# A two-helix minibinder on a phage protein

The starting design was a 65-residue minibinder that laid two helices against a phage protein from Pseudomonadota. All structures and binding effects described here came from computation, and none is an experimental observation.

Target sequence: MASRLIISIDPGLTGAIAALVDGAPGPVIDMPLQTVGESQEVDARAIALFIRASRDMNPGAAVSGVIERVRAMPPKRGPDGKEERKAGPQSSFNFGDHYGKAKAVFELLGVPYLRAEPASWKRWFGLTNQGKDAARLLAIQRFPSAADQLTRKKDNGRADALLIGLYGDSQLRGGA

Starting design: MIIEELYKKNLSIEEFDKFMEELLKELFEAYRKGGSTSSNKSYDKVEKAFRRFFRKVREKIKEAE

Predicted structure:
């Protein structure tokens, strides 16, 4: 029967996009960016290009998206009752913008997608409360054909995108 | 892998190369014509990732010969 094509997105400027076919990795890139004035932003057209190329490589495949859910974090209070330092308002706004762009690309291309809760996919892989190196090392082990793209600590976004995609594929297969 | 499924059709290396070049030419040219100059770097990044992947598939086709 038709293959499963999963387009997986780790949102944000340091995130990544991966394609997986029947659980095997295809192309993987760092999040494509564009310069707008003095700022970098997610390049939505480049995301669309990645998805279109993936679909063209896989004629007839059932296409689904998986994106890591982004939520605003509530402020935390320190021992003195004052709010602890966290991402500033501009940084939180920018992250939401990047997330929204990625979702919009799925919607405009007619790609059904699910949102993967960070705690859920990390628990599924046994990565709860583990550092970013643990996820990358697991991805190298789990995806040997992509391991050459995962050798550096800065490749953590690529590793997360692959694991998020595999998690989403398992949820779609198990929940169907 | 999707490319692995395509080569199950016994594509020659020449047929594989033609398919890949047509896919890249048709789609990526359309996006560059519609994009800004600042977006060309990100389109190049996408193209490079697909070409890297095609190279791996091409190696597997050669091994099967």

The binder's first helix lay along a target helix running from Arg45 to Met57, meeting it with Leu23, Leu27, Phe28 and Tyr31. The binder's second helix touched the same target helix through Tyr43, Val46, Phe50, Phe53 and Phe54, and also covered the target strand that carries Gly26, Pro27 and Ile29. At one edge, binder Arg52 and Lys56 formed salt bridges with target Asp148.

Each variant was made by editing the running best, which at first was this design.

## Along the target's helix and strand

The first variant changed tyrosine 31 to leucine in the first helix and phenylalanine 53 to isoleucine in the second, and its predicted affinity was far lower. Binder Tyr31 had rested against target Arg45, Ala48 and Leu49, with a hydrogen bond from its backbone to Arg45; leucine kept only Leu49. Binder Ile53 still covered target Gly26 and Pro27 but no longer reached Met57, and binder Ala49 came away from target Ile29. The smaller side chains apparently could not span the surfaces the rings had covered, although this variant alone could not divide the cost between them.

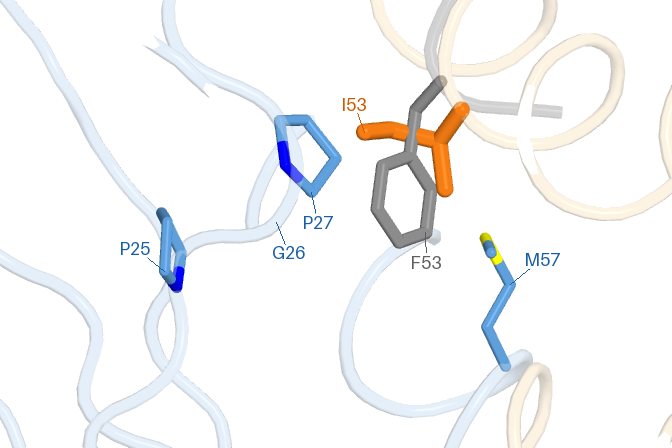
Phenylalanine 53 to isoleucine, with the old side chain in gray, the new one in orange, and target Pro25, Gly26, Pro27 and Met57 in blue. Each close-up shows one of several predicted models, with close polar atoms joined by dashes; a bond that most other predictions lack is treated as absent in the text.

Changing leucine 6 to glutamate and leucine 27 to glutamine gave a design predicted to bind worse. Position 6, in the binder's N-terminal loop, had no lasting contact with either side chain. In the first helix, Leu27 had lain against target Leu49, Arg52 and Ala53. Glutamine retained Ala53 and hydrogen-bonded to target Asp56, while binder Tyr31 picked up target Arg52. The new polar contact may have been too little return for the lost nonpolar packing.

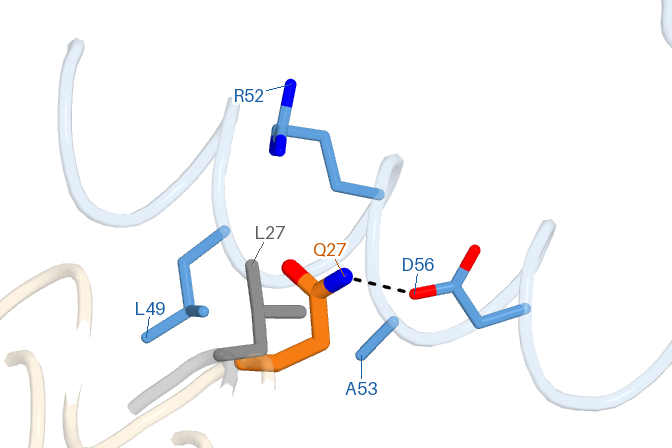
Leucine 27 to glutamine, beside target Leu49, Arg52, Ala53 and Asp56.

Predicted affinity was essentially unchanged by isoleucine 3 to valine together with leucine 6 to glutamine. Neither loop position had held the target steadily before, and afterward only Gln6 grazed it, at Ser3. Binder Tyr7 gained a hydrogen bond to the backbone of target Met57 and binder Ser38 met target Gln34, but binder Ile2 and Ala49 lost target Met57 and Ile29, respectively. These shifts may have offset one another, and the starting design remained the running best.

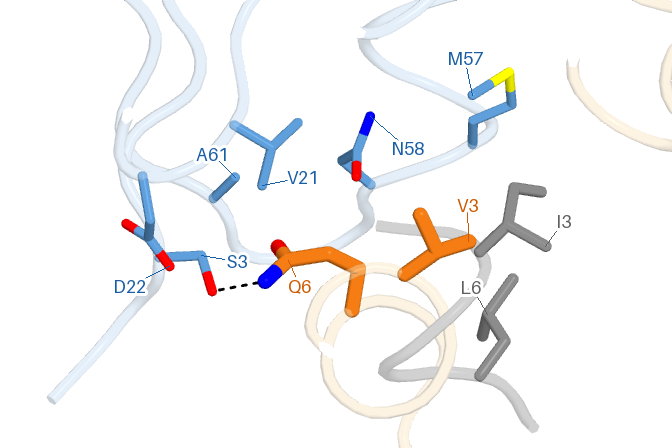
Isoleucine 3 to valine and leucine 6 to glutamine, with target residues including Ser3, Val21, Met57 and Asn58.

Tyrosine 31 to leucine, now paired with glutamate 65 to glutamine, lowered predicted affinity. Binder Leu31 touched target Leu49 and Arg52 but gave up Arg45 and Ala48, and the salt bridge from binder Arg52 to target Asp148 disappeared. Position 65, the binder's C-terminus, had no stable contact before or after, so the missing tyrosine was the likelier cause. The milder loss here also suggested that the edit at position 53 had added to the first variant's decline.

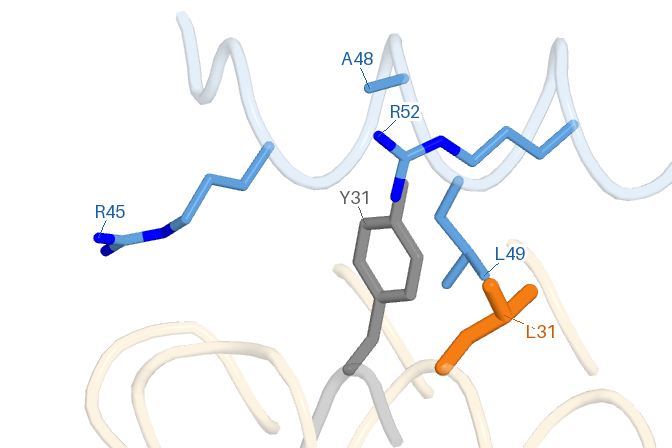
Tyrosine 31 to leucine, facing target Arg45, Ala48, Leu49 and Arg52.

With methionine 1 changed to glutamine and leucine 27 to threonine, the design was predicted to bind better. At the binder's tip, methionine had brushed target Val21, and glutamine brushed Ala24 as well. Binder Thr27 released target Leu49, stayed against Arg52 and Ala53, and hydrogen-bonded to Asp56, while binder Tyr31 gained target Arg52.

Glutamine at position 27 had produced both of those gains too, so they could not explain the result on their own. The compact threonine may have supplied a hydrogen bond while preserving more packing, though the edit at position 1 could also have contributed. Both edits were carried forward in the new running best.

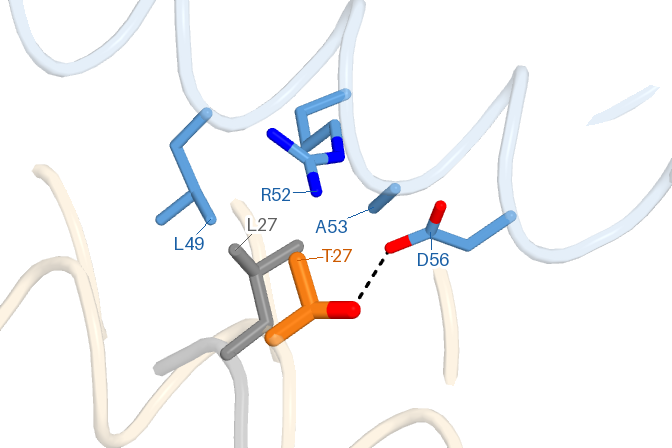
Leucine 27 to threonine, among target Leu49, Arg52, Ala53 and Asp56.

The next variant took alanine 49 to leucine and phenylalanine 53 to leucine, both in the second helix, and was predicted to bind far worse. Binder Ala49 had sat against target Ile29, and binder Phe53 across target Gly26, Pro27 and Met57. The edited binder could not be placed reliably, so its contacts were unknown. Crowding at position 49 and loss of the ring at position 53 were both plausible causes.

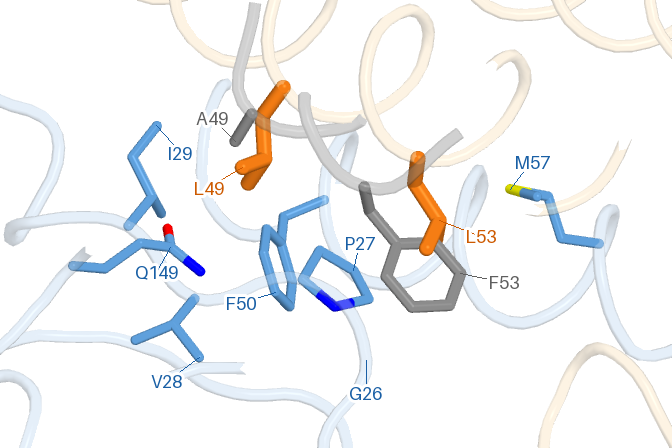
Alanine 49 to leucine and phenylalanine 53 to leucine, with target residues including Gly26, Pro27, Ile29 and Met57.

Glutamine 1 to glutamate, combined with phenylalanine 53 to lysine, left predicted affinity much lower. Position 1 lost its faint contacts with target Val21 and Ala24. Binder Lys53 lay along target Gly26 and Pro27 and hydrogen-bonded to the backbone of Pro25, but it missed Met57, and binder Ala49 again left target Ile29. Glycine and proline offer a shallow surface that suits a flat ring, and a flexible, charged chain was probably a poor substitute.

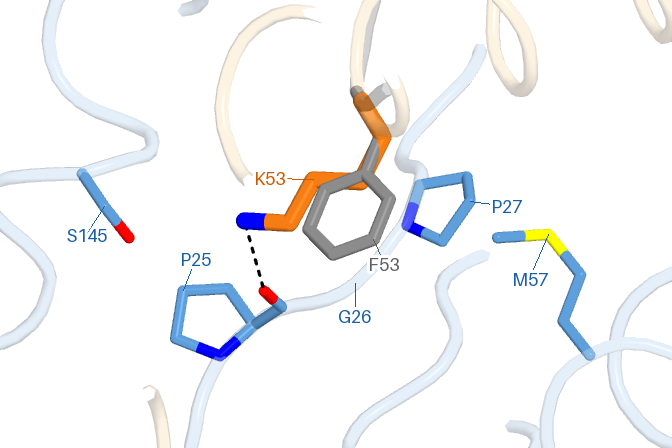
Phenylalanine 53 to lysine, near target Pro25, Gly26, Pro27, Met57 and Ser145.

## Around target Arg45 and Pro32

When tyrosine 31 to leucine was joined by glycine 35 to asparagine, predicted affinity fell. In the running best, Tyr31 touched target Ala48, Leu49 and Arg52. Leucine reached only Leu49, and binder Thr27 also lost target Arg52. Position 35, in the loop between the binder's helices, skimmed target Arg45 both before and after, which again pointed toward the tyrosine.

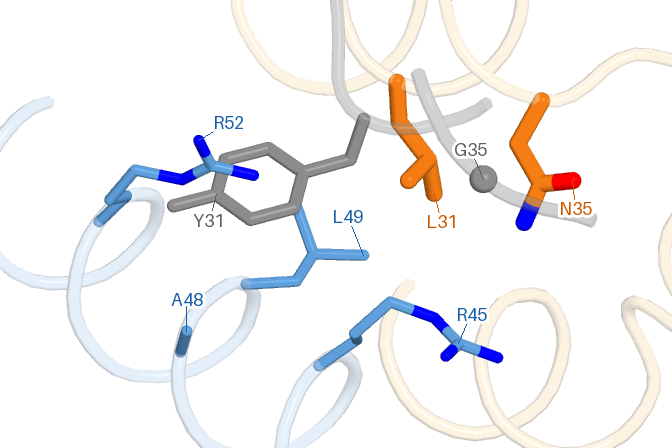
Tyrosine 31 to leucine and glycine 35 to asparagine, with target Arg45, Ala48, Leu49 and Arg52.

A variant carrying glutamate 5 to asparagine and lysine 45 to methionine had higher predicted affinity. Loop position 5 kept the same glancing contacts with target Ser3 and Asp22. In the binder's second helix, Lys45 had scarcely reached target Ile29, whereas methionine settled against target Asp30 and Pro32. An uncharged, flexible side chain suits the nonpolar ring of a proline, making this packing a reasonable explanation, although neither edit was tested alone. The variant became the running best.

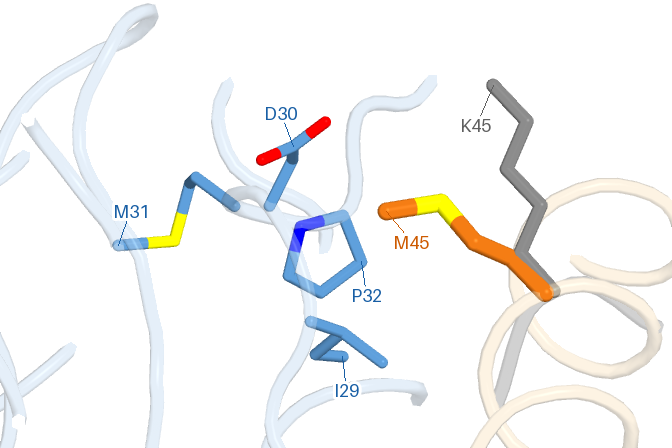
Lysine 45 to methionine, alongside target Ile29, Asp30, Met31 and Pro32.

Isoleucine 3 to valine with glycine 35 to phenylalanine was predicted to bind worse. Position 3 lost its light touch on target Val21 and Asn58. Binder Phe35 pressed against target Arg45, which glycine had only grazed, and binder Tyr31 gained packing with that arginine and a hydrogen bond to its backbone. However, binder Ser42 lost its hydrogen bond to the backbone of target Leu33. Since the valine had been tolerated in an earlier pairing, the connecting loop may have needed glycine's flexibility more than added contact.

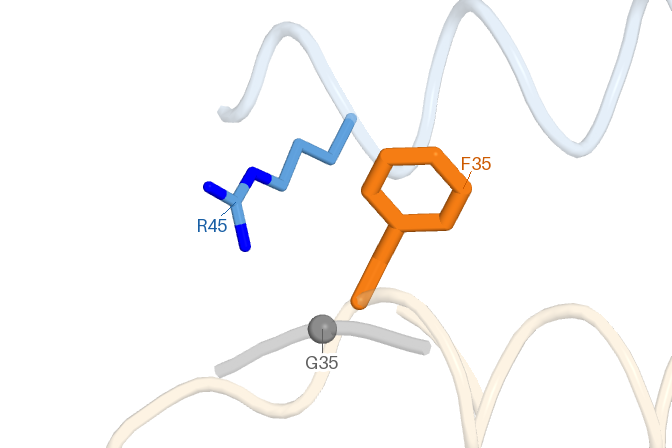
Glycine 35 to phenylalanine, next to target Arg45.

## Around target Ala46 and Leu49

Predicted affinity was lower after tyrosine 31 was changed to leucine and valine 46 to isoleucine. Binder Leu31 once more held only target Leu49. In the second helix, Val46 had touched target Leu49 and Phe50; isoleucine kept Phe50 but exchanged Leu49 for Ile29 and Ala46. Binder Arg52 gained hydrogen bonds to target Gln149 and the Ser145 backbone, while binder Ser42, Tyr43 and Ala49 lost packing with target Asp43, Arg45 and Ile29, respectively. The tyrosine edit could have accounted for the outcome, leaving the effect of isoleucine unresolved.

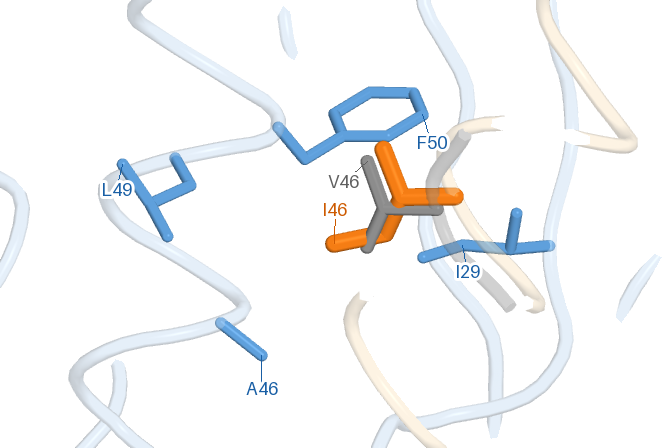
Valine 46 to isoleucine, amid target Ile29, Ala46, Leu49 and Phe50.

Serine 12 to threonine and tyrosine 43 to valine together reduced predicted affinity. Loop position 12 had no persistent contact in either form. Tyr43, in the binder's second helix, had hydrogen-bonded to target Arg45 and lain across Arg45, Ala46 and Leu49. Valine, lacking both ring and hydroxyl, retained only Leu49. Binder Tyr31 gained packing and a backbone hydrogen bond with target Arg45, but this apparently did not compensate.

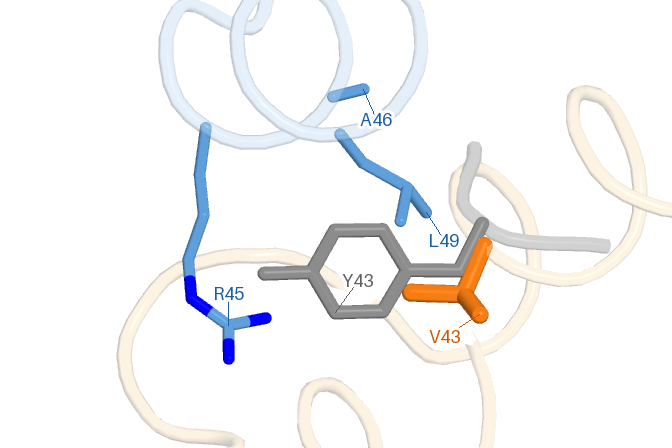
Tyrosine 43 to valine, opposite target Arg45, Ala46 and Leu49.

## The binder's N-terminus and helical faces

Changing glutamine 1 to methionine and phenylalanine 19 to leucine produced a variant predicted to bind worse. The restored methionine sat more closely against target Ala24 than glutamine had, while position 19, in the first helix, lost a marginal contact with target Asp56. These contacts did not explain the result; the phenylalanine may have helped support the binder's own fold.

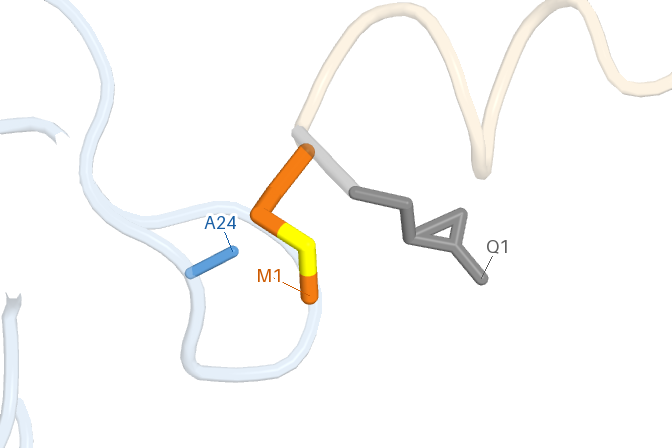
Glutamine 1 to methionine, beside target Ala24.

For isoleucine 2 to methionine with serine 38 to tryptophan, predicted affinity was lower. Binder Ile2 had lightly touched target Ala24, Pro25 and Ser145, whereas methionine found no steady partner. Early in the second helix, Ser38 had grazed target Gln34, and tryptophan leaned on target Arg45 instead. Either a looser N-terminus or the bulk of the new ring could have been responsible.

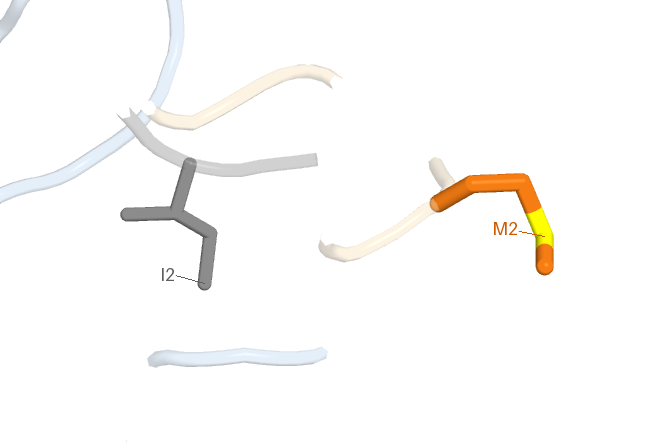
Isoleucine 2 to methionine, with the old binder laid onto the new pose and no target residue near enough to be drawn.

The pairing of isoleucine 3 to leucine and phenylalanine 50 to isoleucine was predicted to bind worse. Position 3 lost its slight contacts with target Val21 and Asn58. From the second helix, binder Phe50 had reached target Pro27, Phe50, Ala53, Ser54 and Met57, and isoleucine fell short of target Phe50 and Ser54. Binder Phe28 also left target Ala53, and binder Ser39 lost its hydrogen bond to target Asp43, although the backbone of binder Tyr31 gained one to target Arg45. The ring probably filled the space between the target's strand and helix more completely.

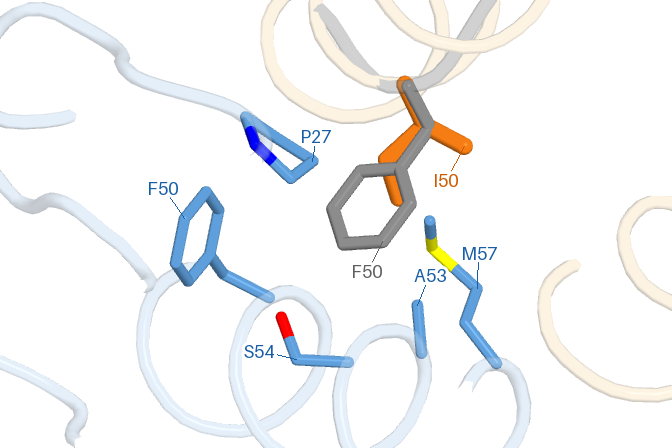
Phenylalanine 50 to isoleucine, with target Pro27, Phe50, Ala53, Ser54 and Met57.

## The interface as a whole

The best design overall combined methionine 1 to glutamine, glutamate 5 to asparagine, leucine 27 to threonine and lysine 45 to methionine. Its predicted affinity was higher than that of the starting design, and its interface was modelled with confidence.

Final design: QIIENLYKKNLSIEEFDKFMEELLKETFEAYRKGGSTSSNKSYDMVEKAFRRFFRKVREKIKEAE

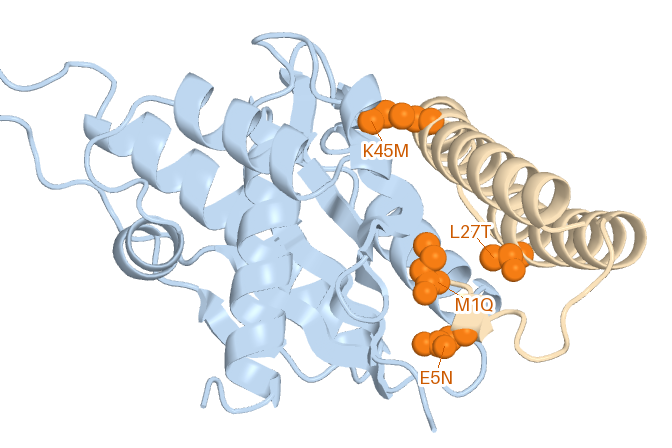
The whole final complex, with the target in pale blue, the binder in pale orange, and the side chains that differ from the start as orange spheres.

The predictions favored a binder with aromatic side chains at positions 31, 43, 50 and 53: tyrosines over the target helix around Leu49, and phenylalanines bridging target Pro27 and Met57. Around this core, they favored a small hydrogen-bonding residue at position 27, facing target Asp56, and a flexible nonpolar one at position 45, facing target Pro32. The best design also retained Gly35, Val46, Ala49 and the salt bridge from its Lys56 to target Asp148.

Because edits always came in pairs, each preference remained an inference. The clearest thing to avoid was replacing the interface rings with aliphatic or charged side chains, above all at position 53. Variants with added bulk at binder positions 35, 38 or 49 were also predicted to bind worse, even where the larger residue made a new contact.